Side-chain recognition between a minibinder and a BadF-type ATPase domain protein

The target was an ATPase BadF/BadG/BcrA/BcrD type domain-containing protein from Mycoplasmatota.

Target sequence: MSNYIIGVDGGGTKTLGVLYNLEGVEIKRYTSGFSNFNIDYDQATQNLFDVLDHLTKDLKQTDELWIQLGISGYSKIREKASFEDALGEKYHAKVSLESDVLIALYDVKKTMNVNVIMVIGGTGSVVMYSDEQRLEQIGGYGHLLGDEGSAYHLSISALKDVIDVYEDKGSYDEFGKLILDHLNVKHHFGIRDFVYANEKTKVAKISSYIDQLASNGNTKAIKFIEDEAKTLARQTIRAYLKMKHRQKLIIALRGGFLTKSAIMKKYFLEQIKMSIKDFDLNENDESPVKGAYYLSLLKLKKG

Starting binder sequence: SRFSRRKSIRRLVKRFRRTLAKSKGEDRKDYARFFAAFVKHFLSSGDAKEFRKDLKELYKELEKILE

The predicted pose of the binder on its target:
């Protein structure tokens, strides 16, 4: 009889599964196509089956199997037990469905006795924090209610400024002209058309151009990025102040905007260092799928 | 071992039906998509042949929800 753990990182672009032994040694992995349950449930579901079928085909009936899923968008499913039981029946396993963010947190925490703040600044934004096994969230309410410190929020803030300047002054400033040129439009009504015709991720990509302008010295672009950094830092400091400080602190930075904009990262780190004096910084571009293994170990211990 | 202690297909079908009965709108369609994928996979794999009639009946119900 052997014991196995499957970790699954089910994001919007691909589904990655890894089969581990109890010691955390990878036995095999399998990646299937994109997993966007918001658009194509049949394809996303089939991609999950392809991963699990591949990883389980050589397991024996006497083997014990734990499957830990970290799925984007699945955290909102109110009948999680039904989905867990269905997968458990299908694959003869104990199944746990969790968010992709929780898996990412445990990829940082591992088995260490540490406090973690995970700061995510990508298309959207959220701050997750964990002390003494408690997991809490600040922000992360989506682009309609929040997402301050994200690429999307930056982009929308810049687009709103272009409109506001025109309505106030009757003309575009240099920043506005550069934004309109980048979008290949002549009039700010083209901004409205662009935003409503495109998905959140395409709108958020304007942030890369704003970052380029800021890197070349555009003062308004720098100010917009600084404002995002300050707001995300305030949310990070809020998490810090709500935590107990009995353990070493790791602050993990994630998301393309926060990690790849030198200006965003610089202002963010400056702001948090004013209030948070002692922490280790963690940055990682790899899949957090091993966090599912670590989370499984914790759940197996509780028994 | 826990691997060898699977619930019966009949209990799984009952659980699917309870989830569907409690759900509405897009949630109900989402559940139907998931359940249909599982049932289809069971039918195609040859697993649980003694429950084939129950699984086929459930699959027809799920398809109707998804129309």
């Amino acid at each position: 009889m052997s014991n196995y753990i499957i970790g699954v990182d089910g994001g919007g672009t691909k589904t990655l599964g890894v089969l581990y032994n109890l010691e955390g040694v990878e036995i095999k992995r399998y990646t299937s196509g994109f997993s966007n349950f918001n658009i194509d449930y049949d394809q996303a579901t089939q991609n999950l089956f392809d991963v699990l079928d591949h990883l389980t085909k050589d397991l024996k009936q006497t083997d014990e199997l734990w499957i830990q899923l970290g799925i984007s968008g699945y955290s909102k499913i109110r009948e999680k037990a039904s989905f867990e039981d269905a997968l458990g029946e299908k694959y003869h396993a104990k199944v746990s469905l969790e968010s992709d963010v929780l898996i990412a947190l445990y990829d940082v925490k591992k088995t260490m006795n540490v406090n973690v703040i995970m700061v995510i600044g990508g298309t959207g934004s959220v701050v997750m924090y964990s002390d003494e096994q408690r997991l809490e969230q600040i922000g992360g309410y989506g682009h309609l209610l929040g997402d301050e410190g994200s690429a999307y929020h930056l982009s929308i803030s810049a687009l709103k400024d272009v409109i506001d300047v025109y309505e106030d002054k009757g003309s575009y400033d240099e920043f506005g002209k550069l934004i309109l040129d980048h979008l290949n439009v002549k009039h700010h009504f083209g901004i409205r058309d662009f935003v409503y015709a495109n998905e959140k991720t395409k709108v958020a990509k304007i942030s890369s151009y704003i970052d380029q302008l800021a890197s070349n010295g555009n003062t308004k672009a720098i100010k917009f990025i600084e404002d995002e950094a300050k707001t995300l830092a305030r949310q990070t400091i809020r998490a810090y102040l709500k935590m107990k400080h009995r353990q070493k602190l790791i602050i993990a930075l994630r998301g393309g905007f926060l990690t790849k904009s030198a200006i965003m990262k610089k202002y963010f780190l400056e702001q948090i260092k004013m209030s948070i004096k002692d922490f280790d910084l963690n940055e990682n571009d790899e899949s957090p799928v091993k966090g599912a293994y670590y989370l499984s170990l914790l759940k197996l211990k509780k028994g | 071992s826990r691997f060898s202690r699977r619930k019966s297909i009949r209990r799984l079908v009952k659980r699917f039906r309870r989830t569907l009965a409690k759900s509405k709108g897009e949630d109900r369609k989402d559940y139907a998509r998931f359940f249909a994928a599982f049932v289809k996979h069971f039918l195609s794999s040859g697993d649980a042949k003694e429950f084939r009639k129950d699984l086929k009946e459930l699959y027809k119900e799920l398809e109707k929800i998804l129309e």

All structures and effects described here are predictions from a structural model, plausible but unverified by measurement.

Regarding the target, the F42L variant was predicted to be about as good a binder as the starting sequence, which remained the working design. The starting binder had no reliably placed pose. In the variant, Leu42 of the binder's second helix lay against the target's Lys90. Leucine can pack along the hydrocarbon stem of a lysine, but this contact brought no evident advantage.

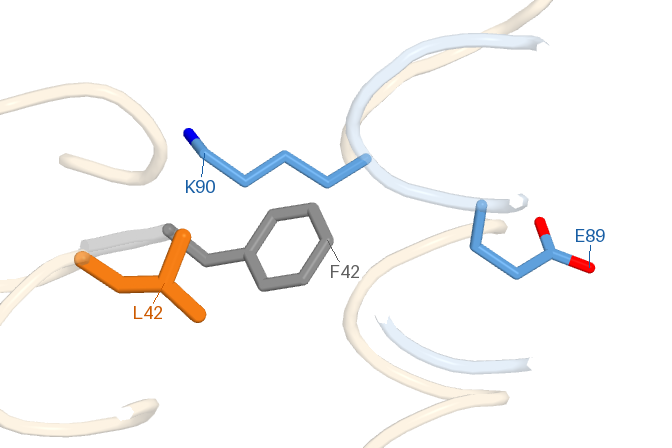
F42L is shown near target Glu89 and Lys90, with the old side chain in gray, the new one in orange and target residues in blue. These views use one predicted model apiece and draw its polar contacts as dashes; the description keeps to bonds found in a majority of the models.

Put simply, K7Q/F34Y left the binder's predicted grip much as before, and the pair was set aside. The mutations removed a positive charge from the first helix and added a hydroxyl to an aromatic ring in the second. With the pose uncertain both before and after, neither could be assigned a partner.

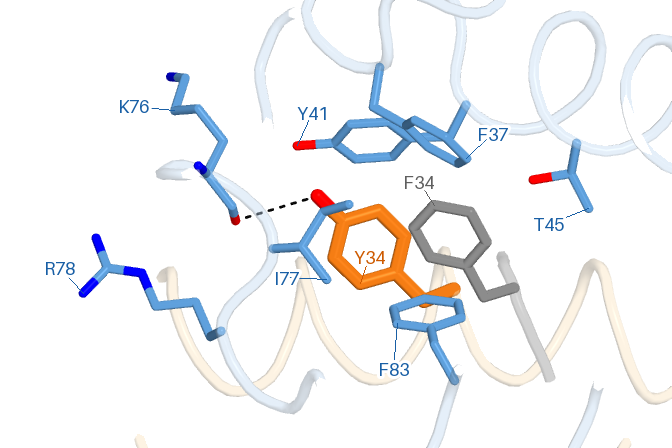
F34Y is shown with target Phe37, Tyr41, Thr45, Lys76, Ile77, Arg78 and Phe83.

The computed outcome for F38G, compared with the working design, was a loss, and Phe38 stayed. Neither binder docked convincingly, so contacts could not explain the result. Glycine removes the whole side chain and tends to loosen a helix, and either effect may have mattered in the second helix.

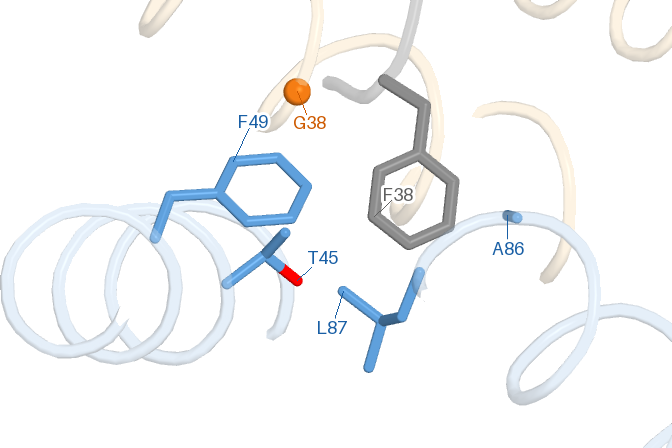
F38G is shown with target Thr45, Phe49, Ala86 and Leu87.

The H41W variant was modelled as binding about as tightly as the working design and was not kept. Tryptophan offered a larger, more hydrophobic ring at this second-helix position, but the binder's placement remained unresolved.

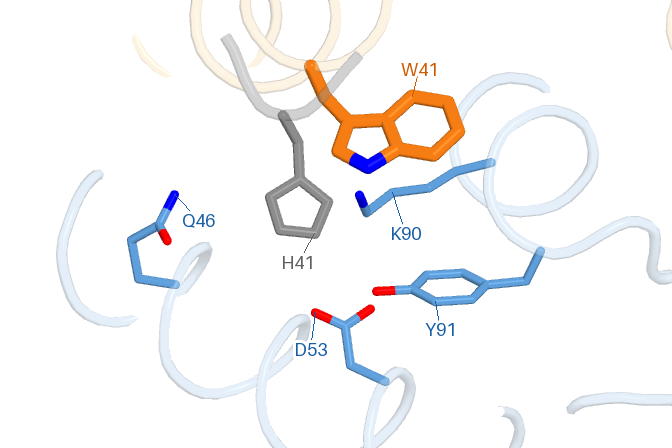
H41W is shown with target Gln46, Asp53, Lys90 and Tyr91.

Relative to the working design, R6D/Y31L did not appreciably alter the predicted association. Where no dependable contacts had been assigned before, Leu31 in the second helix now rested on the target's Glu79. Asp6, a charge reversal in the first helix, found no lasting partner. Neither mutation was carried forward.

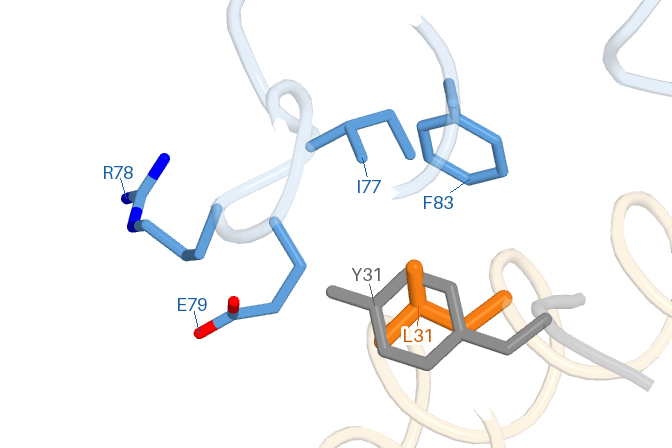
Y31L is shown with target Ile77, Arg78, Glu79 and Phe83.

Predicted binding by the F3W/F38V variant resembled that of the working design, which again stood. Trp3, in the loop at the binder's amino terminus, made no persistent contact, while Val38 packed against the target's Ala86. Set beside the glycine result, this suggested that a smaller hydrophobic side chain could suffice at position 38 in this poorly docked binder, although the accompanying mutation clouded the comparison.

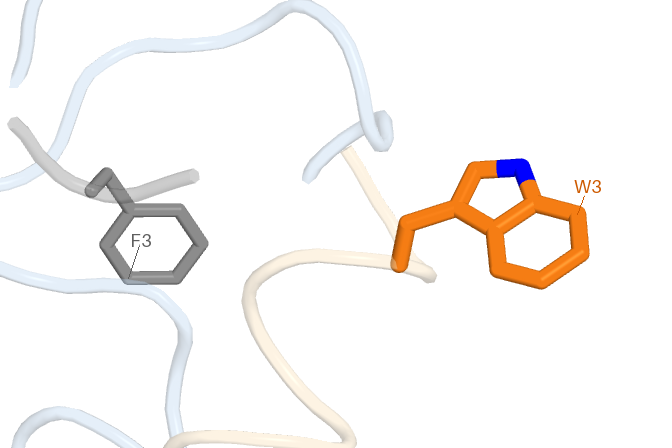
F3W is shown with the old binder laid onto the new pose and no target residue near enough to draw.

Against this target, the F3T/I9A variant was expected to be as good a binder as the working design. Both mutations trimmed hydrophobic bulk, one in the terminal loop and one in the first helix. The pose stayed ambiguous, and the pair was dropped.

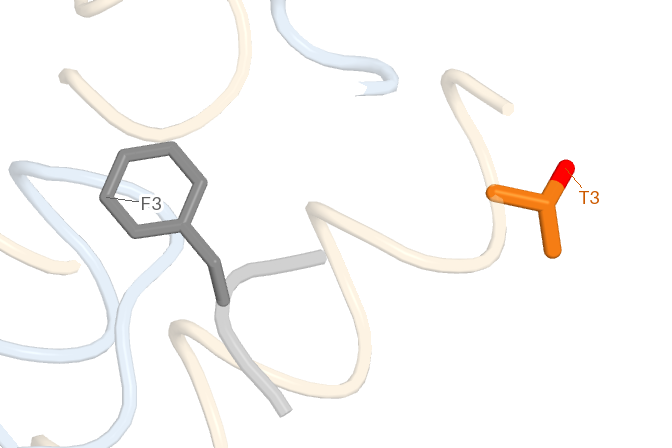
F3T is shown with the old binder laid onto the new pose and no target residue within drawing range.

In plain terms, S8R made the binder stick more tightly in the model, and this variant became the working design. With serine at this first-helix position there had been no dependable pose. Arg8 packed against the target's Glu89 and formed a salt bridge with it. Arginine has both the reach and the positive charge to meet an exposed carboxylate, and the pairing plausibly helped fix the binder in place. As the only mutation, it could be credited with the gain.

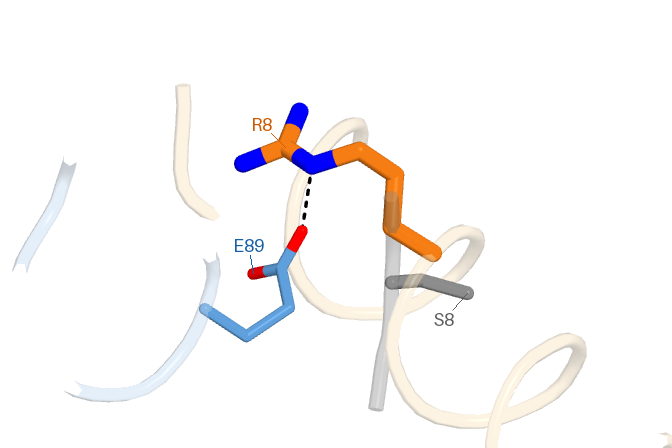
S8R is shown with target Glu89, the old binder having been laid onto the new pose.

Compared with the new working design, the predicted result of D27L/F42L was a loss, and both mutations were discarded. In the second helix, Asp27 had only grazed the target's Arg78, while Phe42 had packed on Lys90. The variant no longer held a definite pose. F42L alone had been neutral, but in a binder that was not yet docked, so the loss could not be pinned on D27L.

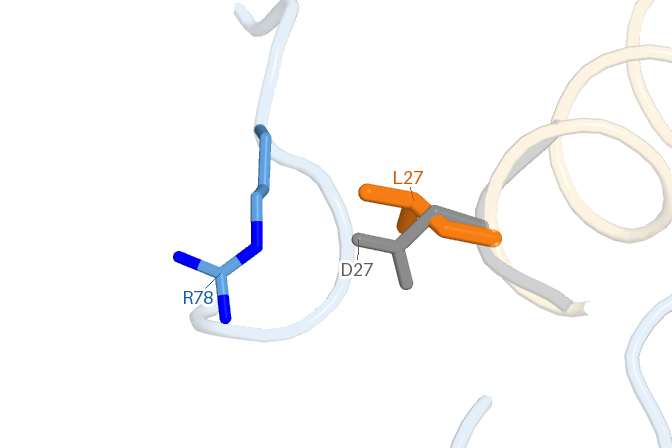
D27L is shown with target Arg78, the variant having been laid onto the earlier design's pose.

The F16H variant was computed to bind less tightly than the working design and was rejected. Phe16, in the first helix, had covered the target's Ser82 and Ala86, and with histidine the pose became uncertain. Such small side chains leave a shallow helical surface on which a nonpolar group can lie. The more polar imidazole was probably a poor cover for it.

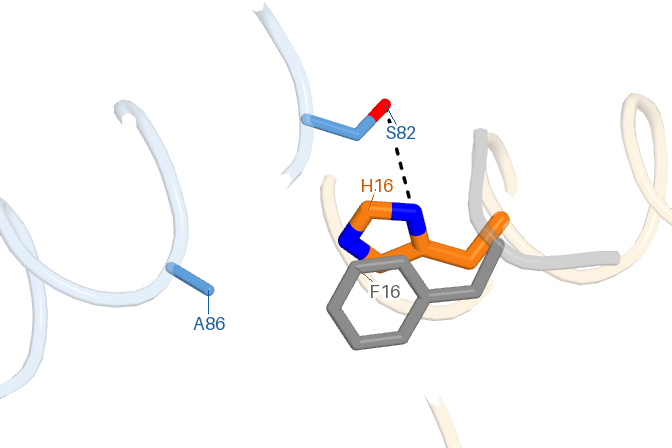
F16H is shown with target Ser82 and Ala86.

Relative to the working design, I9L/F38K greatly weakened the predicted association and was not adopted. Binder Ile9 had packed on the target's Glu89, and Phe38 had nestled among Phe49, Ala86 and Lys90. No reliable pose survived the change. A lysine at position 38 would bring a charge into a largely nonpolar site beside another lysine, making it the likelier cause, though the conservative I9L was never tested alone.

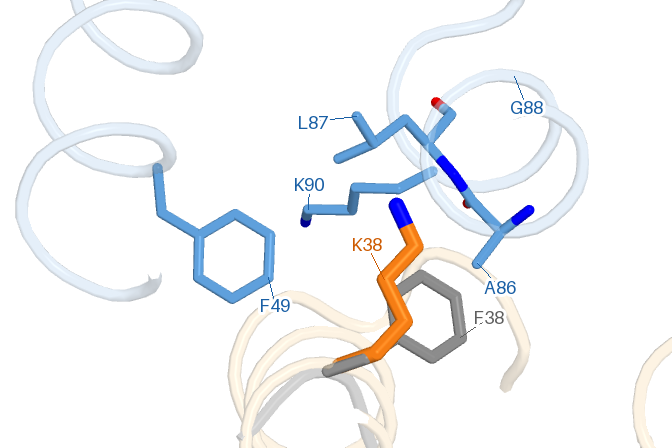
F38K is shown with target Phe49, Ala86, Leu87, Gly88 and Lys90, the variant having been laid onto the earlier design's pose.

Modelled binding by the F34P variant was similar to that of the working design, so it was passed over. Phe34 had touched the target's Tyr41, Thr45, Phe83 and Ala86, whereas proline retained only Tyr41. Meanwhile, binder Asp30 left Tyr41 and formed a salt bridge with the target's Arg78, and binder Arg33 came near the like charge of target Lys76. The new bridge may have offset the lost packing. Despite its broad contacts, the ring at position 34 appeared dispensable.

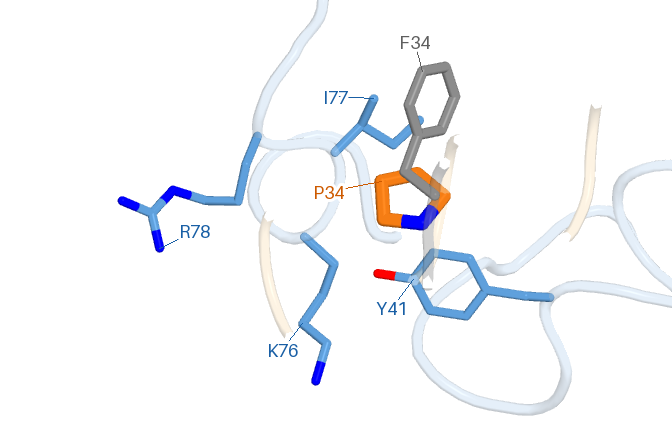
F34P is shown with target Tyr41, Lys76, Ile77 and Arg78, the old binder having been laid onto the new pose.

Regarding the target, the F16L variant was predicted to bind about as well as the working design, and Phe16 was retained. Leucine merely brushed the target's Ser82 and gave up Ala86, while binder Ile9 lost its contact with Glu89. That leucine was tolerated where histidine was not suggested that nonpolar character mattered more here than an aromatic ring.

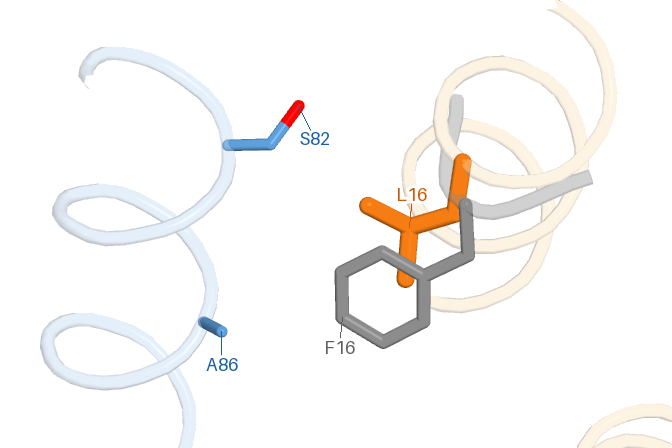
F16L is shown with target Ser82 and Ala86.

Put simply, D27R/F34I made the predicted hold on the target far tighter, and both mutations entered the working design. Asp27's glancing contact with the target's Arg78 gave way to a salt bridge between Arg27 and Glu79, in the same target loop. Ile34 packed on Glu79 and Phe83, keeping the latter from the old ring's contacts and releasing Tyr41, Thr45 and Ala86.

The pose shifted as well. Binder Arg8 traded its salt bridge for a hydrogen bond to the backbone of target Glu89 and packed on His92, and binder Asp30 settled against Arg78. Binder Ile9 and Leu12 lost contact with Glu89 and Asp85, respectively. A complementary charge and a more compact hydrophobic side chain may together have allowed better seating, but their shares could not be separated.

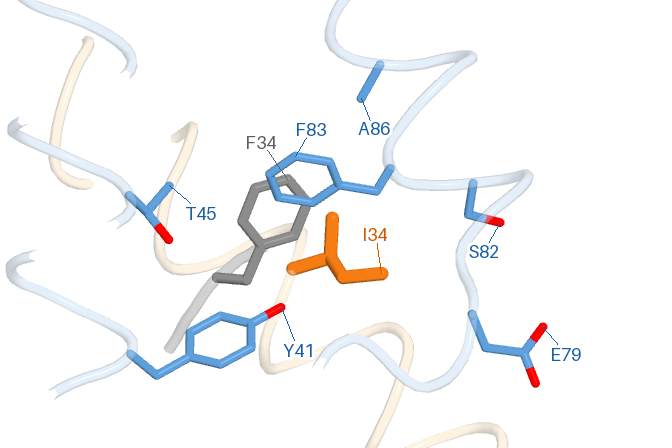
F34I is shown with target Tyr41, Thr45, Glu79, Ser82, Phe83 and Ala86.

The computed outcome for R8F/K40E was a large loss against the working design, which was left unchanged. Arg8 had hydrogen-bonded to the backbone of target Glu89 and Lys90 and packed on Glu89 and His92, while binder Lys40 had formed a salt bridge with target Asp42. The variant adopted a different pose, with Phe8 on the target's Asn38 and Ile39, and Glu40 near the like-charged Glu79. A phenyl ring cannot donate arginine's hydrogen bonds, and glutamate cannot pair with aspartate as lysine does, so both changes could have contributed.

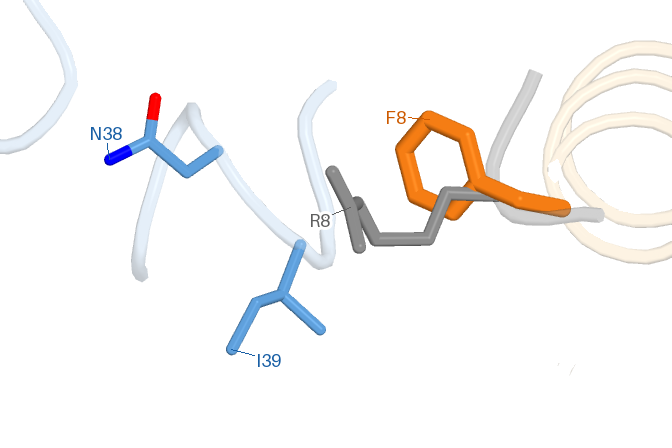
R8F is shown with target Asn38 and Ile39, the old binder having been laid onto the new pose.

The T19E/E26Q variant was predicted to bind more tightly than the working design and replaced it. Thr19, in the first helix, had made no lasting contact, and the longer Glu19 just reached the target's Ser82. Position 26, in the second helix, had no steady partner as either residue. Binder Arg8 stopped packing on Glu89, and the bridge from binder Lys40 to target Asp42 disappeared, which suggested that it was not essential. These contacts did little to explain the gain.

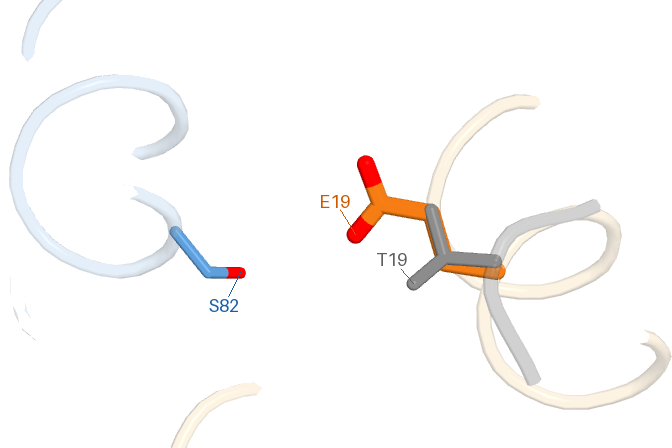
T19E is shown with target Ser82.

Relative to the working design, Y31F/F42Y strengthened the predicted association, and both mutations were kept. One removed a ring hydroxyl from the second helix and the other added one. Phe31 packed on the target's Glu79 and Ser82 just as tyrosine had, and Tyr42 took over the contact with Lys90. Position 31 may have benefited from burying a less polar ring, or position 42 from a polar tip near lysine, but the unchanged partners left the cause open.

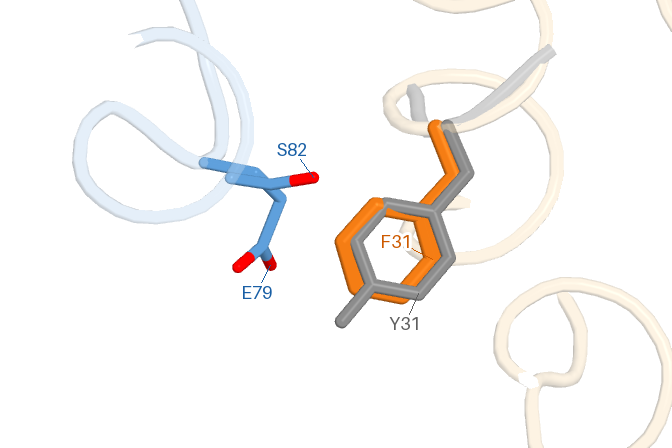
Y31F is shown with target Glu79 and Ser82.

This variant was the best design overall. It carried S8R, T19E, E26Q, D27R, Y31F, F34I and F42Y, had a confidently modelled interface, and was predicted to bind far better than the starting sequence.

Final binder sequence: SRFSRRKRIRRLVKRFRRELAKSKGQRRKDFARIFAAFVKHYLSSGDAKEFRKDLKELYKELEKILE

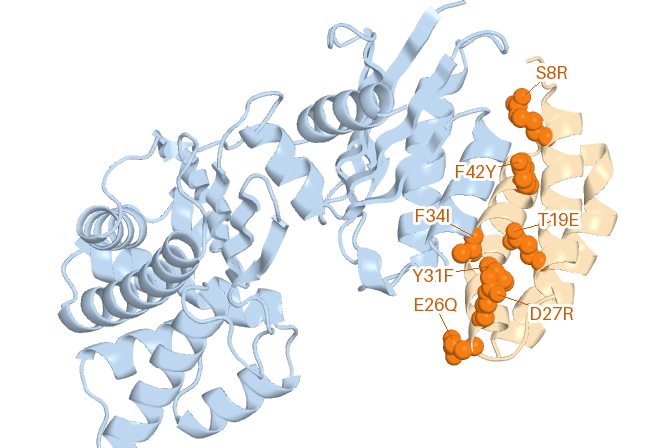
The final complex is shown with the target in pale blue, the binder in pale orange and side chains that differ from the start as orange spheres.

The predictions favored a binder that laid nonpolar side chains along the target helix running through Ser82, Ala86 and Lys90. Binder Phe38 was central, packing on Phe49, Ala86, Leu87 and Lys90. Leu12 and Phe16 also covered Ala86, with leucine an acceptable substitute at position 16. Compact Ile34 met Glu79 and Phe83, while aromatic rings at positions 31 and 42 rested on Glu79 and Ser82 at one end and Lys90 at the other.

Around this core, the predictions favored polar groups matched to the target's edges. Binder Arg8 hydrogen-bonded to the backbone of Glu89 and Lys90, and Arg11 and Arg27 formed salt bridges with Glu89 and Glu79, respectively. Binder Glu19 hydrogen-bonded to Ser82, and His41 to Gln46 and Asp53. Binder Arg33 packed on target Tyr41, and Ala37 lay against Thr45. Several of these positions were never varied, so their importance was inferred from the structure alone.

The clearest changes to avoid were glycine at binder position 38 and histidine at 16. Lysine at 38, leucine at 27, phenylalanine at 8 and glutamate at 40 were also suspect, although each was tested only alongside another mutation. On the whole, the model preferred an uncharged, hydrophobic cover over Phe49 and Ala86, flanked by arginines reaching toward Glu79 and Glu89.